Q: How does a small protein grip a site that combines a strand edge, aromatic side chains, a polar helix and a positively charged loop? That is the problem posed by this RNA 2',3'-cyclic phosphodiesterase from Alphaproteobacteria.

The target sequence is: MIRLFAGIELPDHIKDQLYALRGGVPNAVWTERDNLHITLRFIGNIDEHEAEYLHDGFSQIQAPAFDLEMAQVGFFANGTQMRHLWAGVSNFRALDFLHDKLESVVSRHGLPPDKHKRFHAHCTLAKLKGTTAQDVQEFIEYHNLFRSDTFSVDHFTLFSSHPRTDGDGSYYRVEAQYPLFGYYG

The starting minibinder is: PKKIKVEIYAENDDGDKEKEVKVVTRSEVPKFIEKMIKLFAKEAKKDGDGDDDPEILFILKLQIV

Predicted structure:
């Protein structure tokens, strides 16, 4: 069994710009710099044989490369609890297209539909534990004008997720990369 | 006291959307955030027990008036 997800790797200078947003929120657990990414499709625990079939399907996806800019900060809530802070994207049509291609492959493999009915491209900045609405307001207000440099997306990546043995959370390993060709015009 | 125009946008996994726009003092903003969270939490509890509740996306825009 291997725990997989498909996503977008961020260039080092973009990870630095996102990582600079950390701080000023009590009880936040900030995403480690090396774990910053955009998730395209969570896959979950599958066996290595199923992973090989999925890999073959992903390798056949044809989609254009595109430029991206991280922009805006927000949060997710679940039940009555604020759960995550995130950074968004300014041009998400290319990401939506790529997500739909990935969903088609996952669906043909017989895996269950994505748990989330709607795709909202984002990069998770922090997990929140007991964070107040005032703390979230102050964070969003302080970073109201956040925008990253523009960067090119010329591939998407299959990651495996592994629990850390020396602490909480996970680390991610690159299992495969899939090139994108052409550009949105 | 200074006033802030607050726009709160919320969207759940079912595609239900809510947008609230109010002009309030800075100290009143957290109460509006909490109200929006509670509103969507009540709807989520109708569908489930809590731990697997859908995530709700929130976007806040704050402007000094």
């Amino acid at each position: 069994m291997i725990r997989l997800f498909a996503g977008i790797e961020l260039p080092d200078h973009i990870k630095d710009q996102l990582y600079a947003l950390r701080g000023g929120v009590p009880n936040a657990v900030w995403t480690e710099r090396d774990n910053l990414h955009i998730t395209l499709r969570f896959i979950g625990n599958i066996d290595e044989h199923e992973a090989e079939y999925l890999h073959d399907g992903f390798s056949q996806i044809q989609a254009p490369a595109f430029d991206l800019e991280m922009a805006q900060v927000g949060f997710f809530a679940n039940g009555t609890q604020m759960r995550h802070l995130w950074a968004g994207v300014s041009n998400f049509r290319a990401l939506d297209f790529l997500h739909d291609k990935l969903e088609s492959v996952v669906s043909r493999h017989g895996l269950p539909p994505d748990k989330h009915k709607r795709f909202h491209a984002h990069c998770t900045l922090a997990k929140l534990k007991g964070t107040t609405a005032q703390d979230v307001q102050e964070f969003i207000e302080y970073h109201n004008l956040f925008r990253s440099d523009t960067f090119s997306v010329d591939h998407f990546t299959l990651f495996s997720s592994h629990p850390r043995t020396d602490g909480d959370g996970s680390y991610y390993r690159v299992e495969a990369q899939y090139p994108l060709f052409g550009y949105y015009g | 006291p200074k006033k802030i125009k607050v726009e709160i946008y919320a969207e759940n996994d079912d595609g239900d959307k809510e947008k609230e726009v109010k002009v309030v003092t800075r100290s009143e903003v957290p109460k509006f955030i909490e109200k929006m969270i509670k509103l969507f939490a009540k709807e989520a509890k109708k569908d489930g027990d809590g731990d697997d509740d859908p995530e709700i996306l929130f976007i806040l825009k704050l402007q000094i008036v």

A: Every structure and binding outcome here is computed, with nothing measured. Residues numbered up to 65 are the binder's, and all higher numbers are the target's. Initially, the binder's third strand pairs with target Phe75 and Ala77, its helix lies against Ala133 and Gln137, and several acidic side chains face the loop from Lys115 to Arg118.

Q: The first trial makes Pro54Val, Glu55Asp and Phe58Tyr. What happens?

A: Pro54 grazes Ala77 and Asn78, Glu55 rests on His116, and Phe58 pairs with Phe75 while packing against it and Ala77. Predicted affinity rises sharply, and all three are carried forward. Val54 makes a backbone hydrogen bond to Asn78, Asp55 turns toward Phe76, Ala77 and Arg83, and Tyr58 keeps the old contacts. Replacing proline frees a backbone NH, which may help, but no substitution is tested alone.

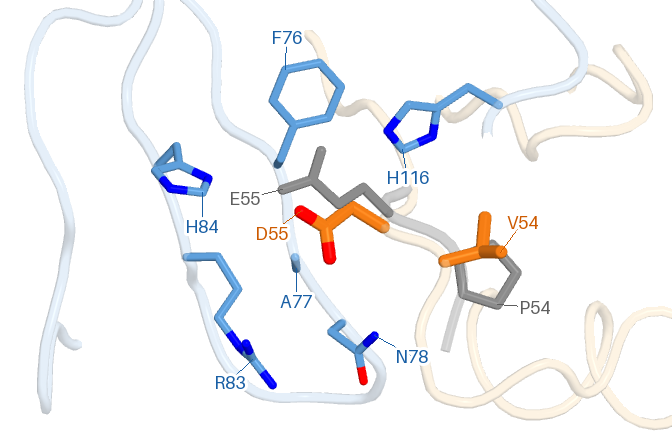
Glu55Asp and Pro54Val near Phe76, Ala77 and Asn78, with old side chains gray, new ones orange and target residues blue. Throughout, dashed lines are the polar contacts of just the one model drawn; the text goes by what most predictions agree on, which may be fewer bonds.

Q: What about Glu11Thr, Ala41Glu and Tyr58Trp on that design?

A: Glu11 hydrogen-bonds to His120, Ala41 touches Gly79, and Tyr58 lies on Phe75 and Ala77. The variant is predicted to bind far worse, with no reliable pose. Threonine may fall short of His120, or tryptophan may crowd the paired strands.

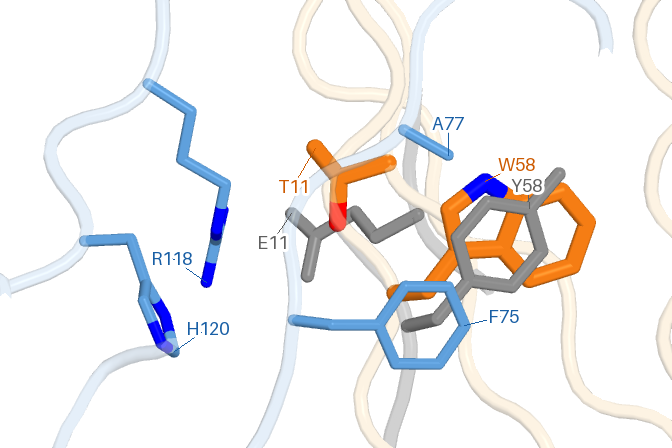
Tyr58Trp and Glu11Thr with Phe75, Ala77, Arg118 and His120.

Q: And Val29Tyr, Glu34Arg and Leu57Ala?

A: Val29 meets Gln137, Glu34 meets Ala133, and Leu57 sits among Phe76, Trp86 and His120. Predicted binding is greatly reduced. Ala57 loses Trp86, while Tyr29 and Arg34 only brush the target helix. A methyl group probably covers the aromatic patch poorly, though the loosened helix contact could matter too.

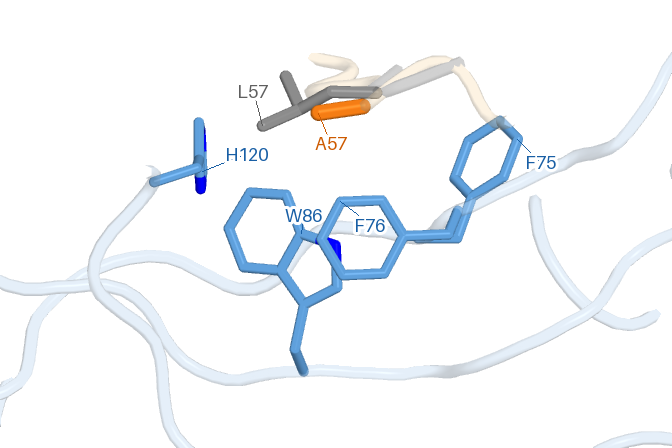
Leu57Ala beside Phe76, Trp86 and His120.

Q: How do Ile37Arg, Ile56Lys, Leu57Ser and Leu60Ile fare?

A: Ile37 packs against Phe75 and Thr80, Ile56 pairs with Ala77, Leu57 covers the aromatic patch, and Leu60 touches Ile140. Predicted affinity falls steeply, and the complex cannot be modelled confidently. Three greasy side chains become polar or charged at once, which plausibly undermines the hydrophobic packing.

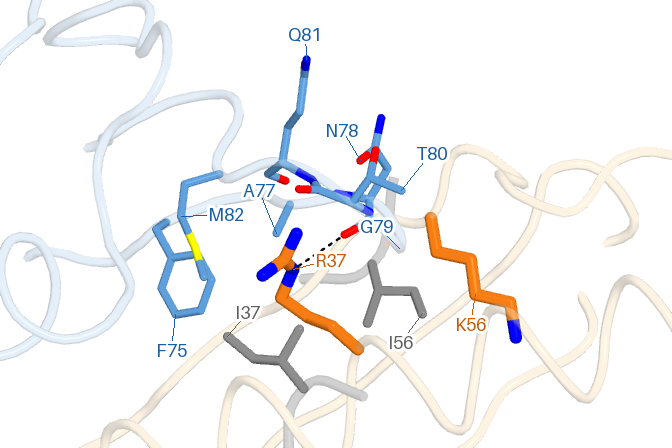
Ile37Arg and Ile56Lys near Phe75, Ala77 and Thr80.

Q: What comes of Asp14Tyr, Arg26Lys and Leu62Asn?

A: Asp14 forms a salt bridge with Lys117. Arg26 forms one with Glu141 and a backbone hydrogen bond to Gln137, and Leu62 leans on both those residues. This design is predicted to bind much worse and has no dependable pose. Shortening the cation and making its neighbor polar may weaken the hold around Glu141.

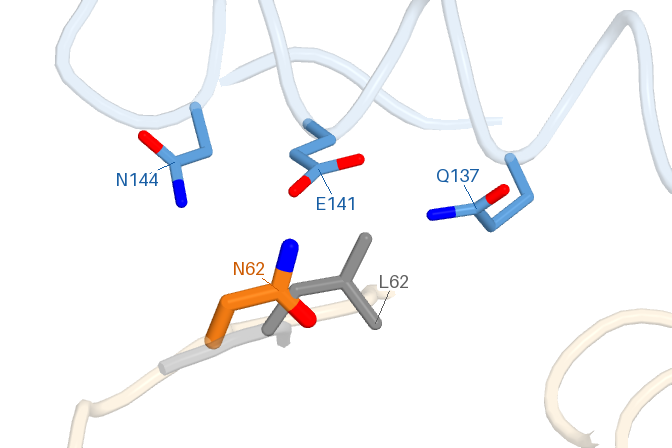
Leu62Asn with Gln137, Glu141 and Asn144.

Q: Take Ile4Leu, Asp13Glu and Pro30Val.

A: Ile4 skims Glu141, Asp13 touches His116 and hydrogen-bonds to the Lys117 backbone, and Pro30 nestles against Ala133, Gln134 and Gln137. Predicted binding is heavily reduced. With no trustworthy pose, contacts cannot explain why such modest changes cost so much.

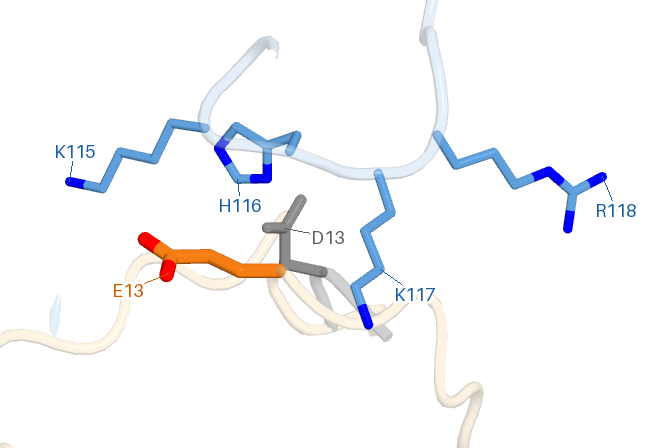
Asp13Glu beside the loop from Lys115 to Arg118.

Q: What do Arg26Tyr, Pro30Gly and Asp52Glu do?

A: Arg26 bridges to Glu141, Pro30 fits against the target helix, and Asp52 has a backbone hydrogen bond to Asn78. Predicted affinity falls a long way. Tyr26 hydrogen-bonds to Glu141 but offers no charge, Gly30 hardly reaches the helix, and Glu52 has no lasting contact. Lost charge pairing and lost packing probably both contribute.

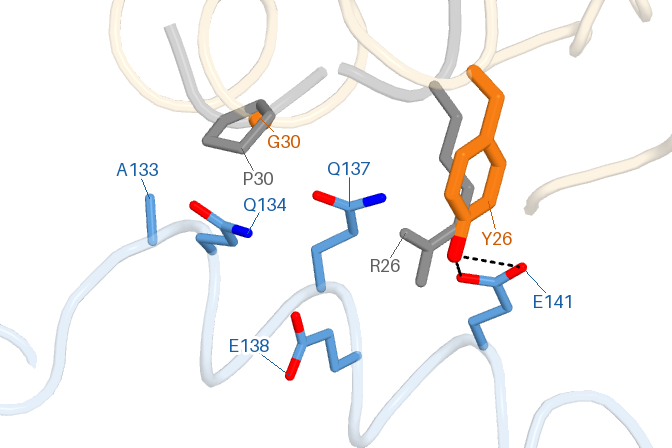
Arg26Tyr and Pro30Gly facing Ala133, Gln137 and Glu141.

Q: And Ile4Leu with Asp55Trp and Lys61Leu?

A: Ile4 and Lys61 make only glancing contact, with Glu141 and Gln72 respectively, while Asp55 lies against Phe76, Ala77 and Arg83. The variant is predicted to bind far worse, without a credible pose. Tryptophan may be too bulky here, although Ile4Leu, shared with an earlier setback, could disturb the binder's fold.

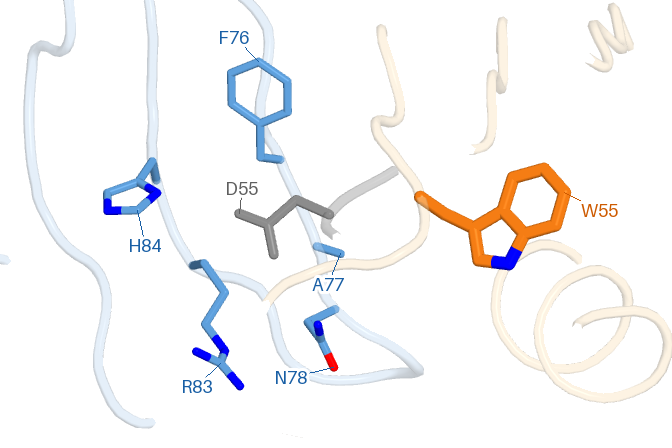
Asp55Trp laid onto the earlier design's pose, near Phe76, Ala77 and Arg83.

Q: How about Asp13Asn, Pro30Thr, Glu34Asp and Asp55Glu?

A: Asp13 holds the Lys117 backbone, Pro30 and Glu34 both touch Ala133, and Asp55 sits by Phe76 and Arg83. Predicted binding is essentially unchanged, so the best design so far stays. Asn13 pairs backbones with Lys117, both it and Glu55 hydrogen-bond to His116, and Thr30 bonds to Gln137. Packing on Ala133 thins, perhaps offsetting those gains.

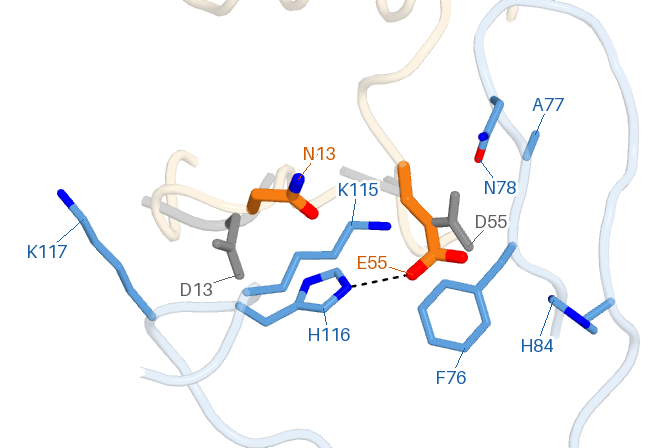
Asp55Glu and Asp13Asn near Phe76, His116 and Lys117.

Q: The next trial has Asp13Gln, Val29Ile, Pro30Ala and Ile37Met.

A: Asp13 contacts His116 and Lys117, Val29 and Pro30 meet Gln137, and Ile37 touches Phe75 and Thr80. Predicted binding is improved, making this the best design so far. Met37 extends to Met82, Gln13 pairs backbones with Lys117, and Ile29 stays on Gln137. Ala30 keeps Ala133 and Gln134 and adds a backbone hydrogen bond to Gln137. Flexible methionine may fill the hydrophobic patch better, though the four share the credit.

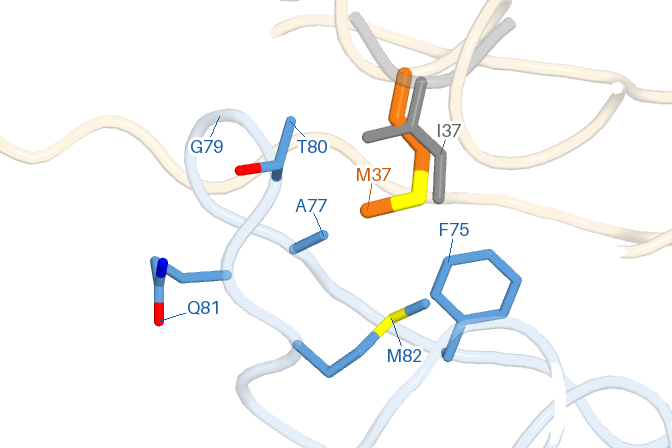
Ile37Met with Phe75, Thr80 and Met82.

Q: From there, what about Glu11Asp, Ile59Met and Leu60Lys?

A: Glu11 now has a salt bridge with Arg118, Ile59 packs on Gln72 and Trp86, and Leu60 on Ile140. Predicted affinity falls sharply. Asp11 loses the bridge, Met59 moves to Phe75, and Lys60 takes over Gln72 and Trp86. That exchange suggests the strand rearranges, perhaps to keep a charge away from Ile140.

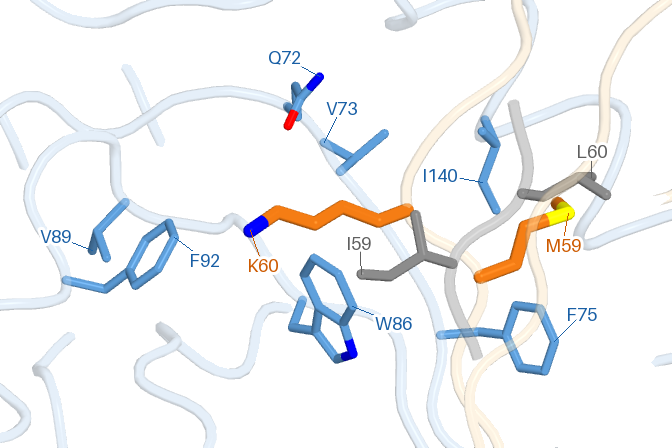
Ile59Met and Leu60Lys among Gln72, Phe75, Trp86 and Ile140.

Q: And Asn12Met, Gln13Tyr and Ile56Lys?

A: Asn12 brushes His116, Gln13 packs on it and pairs with Lys117, and Ile56 pairs with Ala77. The result is predicted to bind much worse. Met12 loses touch, and Tyr13 trades its loop contacts for Lys115. Lys56 keeps the backbone bond, so any harm it does may lie in the binder's own packing.

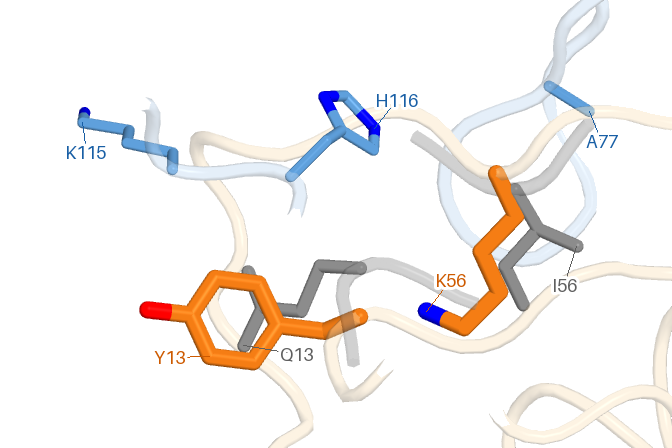
Gln13Tyr and Ile56Lys with Ala77, Lys115 and His116.

Q: What follows from Gln13His, Arg26Phe, Ala41Ile and Asp53Asn?

A: Gln13 holds the basic loop, Arg26 bridges to Glu141, Ala41 rests on Gly79, and Asp53 grazes Asn78, Arg83 and Lys115. Predicted binding is greatly reduced, and no convincing pose emerges. Phenylalanine cannot pair with Glu141, which is one plausible cause among several.

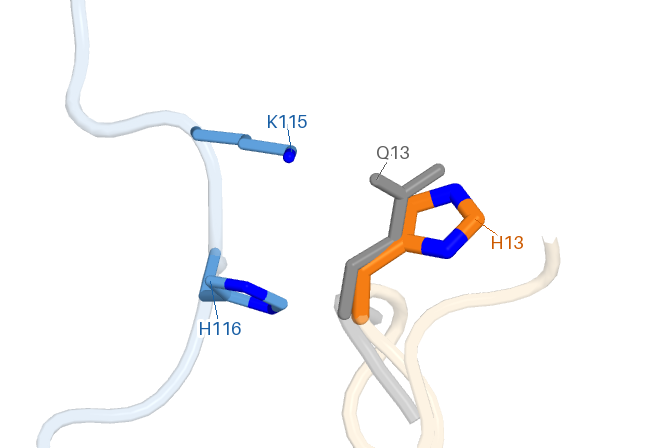
Gln13His beside Lys115 and His116.

Q: Consider Glu11Asp, Arg26Glu and Ala30Gln.

A: Glu11 and Arg26 form salt bridges with Arg118 and Glu141 respectively, and Ala30 sits close against the target helix. Predicted affinity falls. Asp11 keeps its bridge this time and bonds to His120, but Glu26 disengages and Gln30 retains only Gln134. Repulsion from Glu141 and an overlong side chain at 30 are likely reasons.

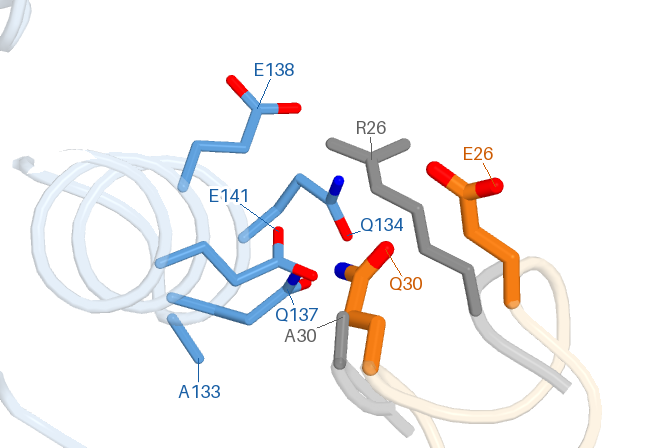
Ala30Gln and Arg26Glu opposite Ala133, Gln134, Gln137 and Glu141.

Q: What about Asp14Phe, Lys38Glu and Ala41Asn?

A: Asp14 by now only skims Lys117, Lys38 touches Thr80, and Ala41 touches Gly79. The variant is predicted to bind better and becomes the best design so far. The new residues keep those same contacts, but Asp53 settles against Asn78 and Gly79, and Val54 pairs backbones with Gly79. The benefit may therefore be indirect, through a better seated binder loop.

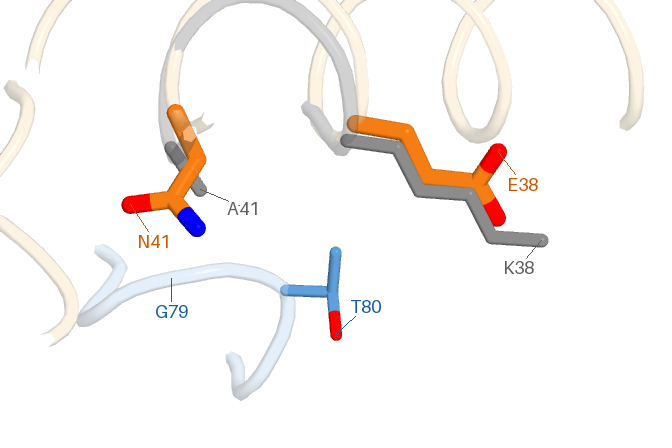
Ala41Asn and Lys38Glu next to Gly79 and Thr80.

Q: And Lys17Glu, Lys22Ala and Ile59Thr on that design?

A: Lys17 sits near the like charge of Arg118, Lys22 has no steady partner, and Ile59 packs on Gln72 and Trp86. Predicted binding is about the same, and the substitutions are not kept. Glu17 gains a salt bridge with Arg118 as Glu11 loses its own, and Thr59 scarcely reaches its partners. The gains and losses appear to cancel.

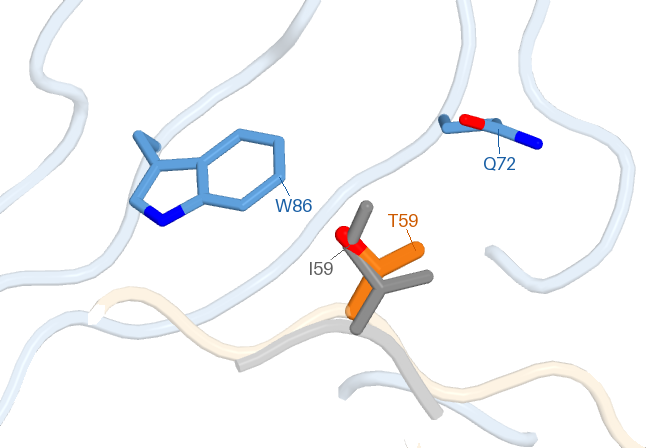
Ile59Thr with Gln72 and Trp86.

Q: How do Lys31Ala, Glu34Leu and Leu62Ile turn out?

A: Lys31 has no stable target contact, Glu34 touches Ala133, and Leu62 packs on Glu141 with a backbone hydrogen bond to Asn144. Predicted affinity falls steeply. Leu34 and Ile62 preserve those contacts, so the substituted sites give no clear explanation. Elsewhere, binder residues 53 to 55 lose several contacts with Asn78 and Gly79.

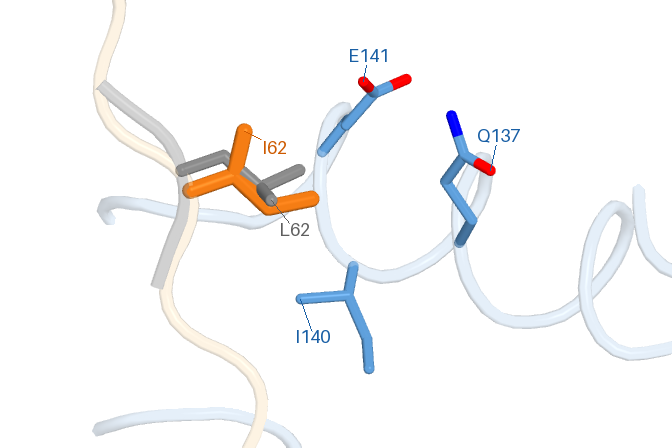
Leu62Ile near Gln137, Ile140 and Glu141.

Q: Which design is best overall?

A: It is the one combining Pro54Val, Glu55Asp and Phe58Tyr; Asp13Gln, Val29Ile, Pro30Ala and Ile37Met; and Asp14Phe, Lys38Glu and Ala41Asn. It is predicted to bind far better than the start, with a confidently modelled interface.

Its sequence is: PKKIKVEIYAENQFGDKEKEVKVVTRSEIAKFIEKMMELFNKEAKKDGDGDDDVDILYILKLQIV

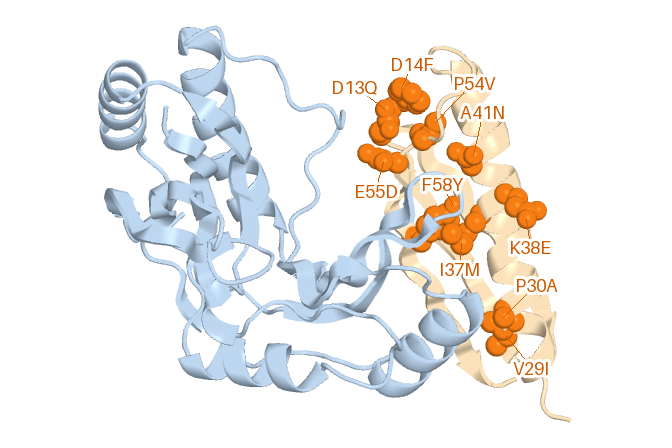
The final complex, with the target pale blue, the binder pale orange and side chains that differ from the start as orange spheres.

Q: So what does this target want from a binder?

A: The predictions favor a strand whose backbone pairs with target Gly79, Ala77 and Phe75 through binder positions 54, 56 and 58. They favor hydrophobic side chains around it: Leu57 on Trp86 and His120, Tyr58 and Met37 on Phe75, Leu60 on Ile140, and Leu62 against Glu141. Against the target helix, they prefer Arg26 for Glu141 and a compact residue such as alanine at 30. The basic loop suits an acidic partner for Arg118, a neutral amide at 13 and an acid at 55.

Since substitutions always come in groups, each preference is an inference. Still, the predictions argue against replacing Arg26, shrinking Leu57, putting positive charges at 37, 56 or 60, and placing aromatic rings at 13 or tryptophan at 55 or 58.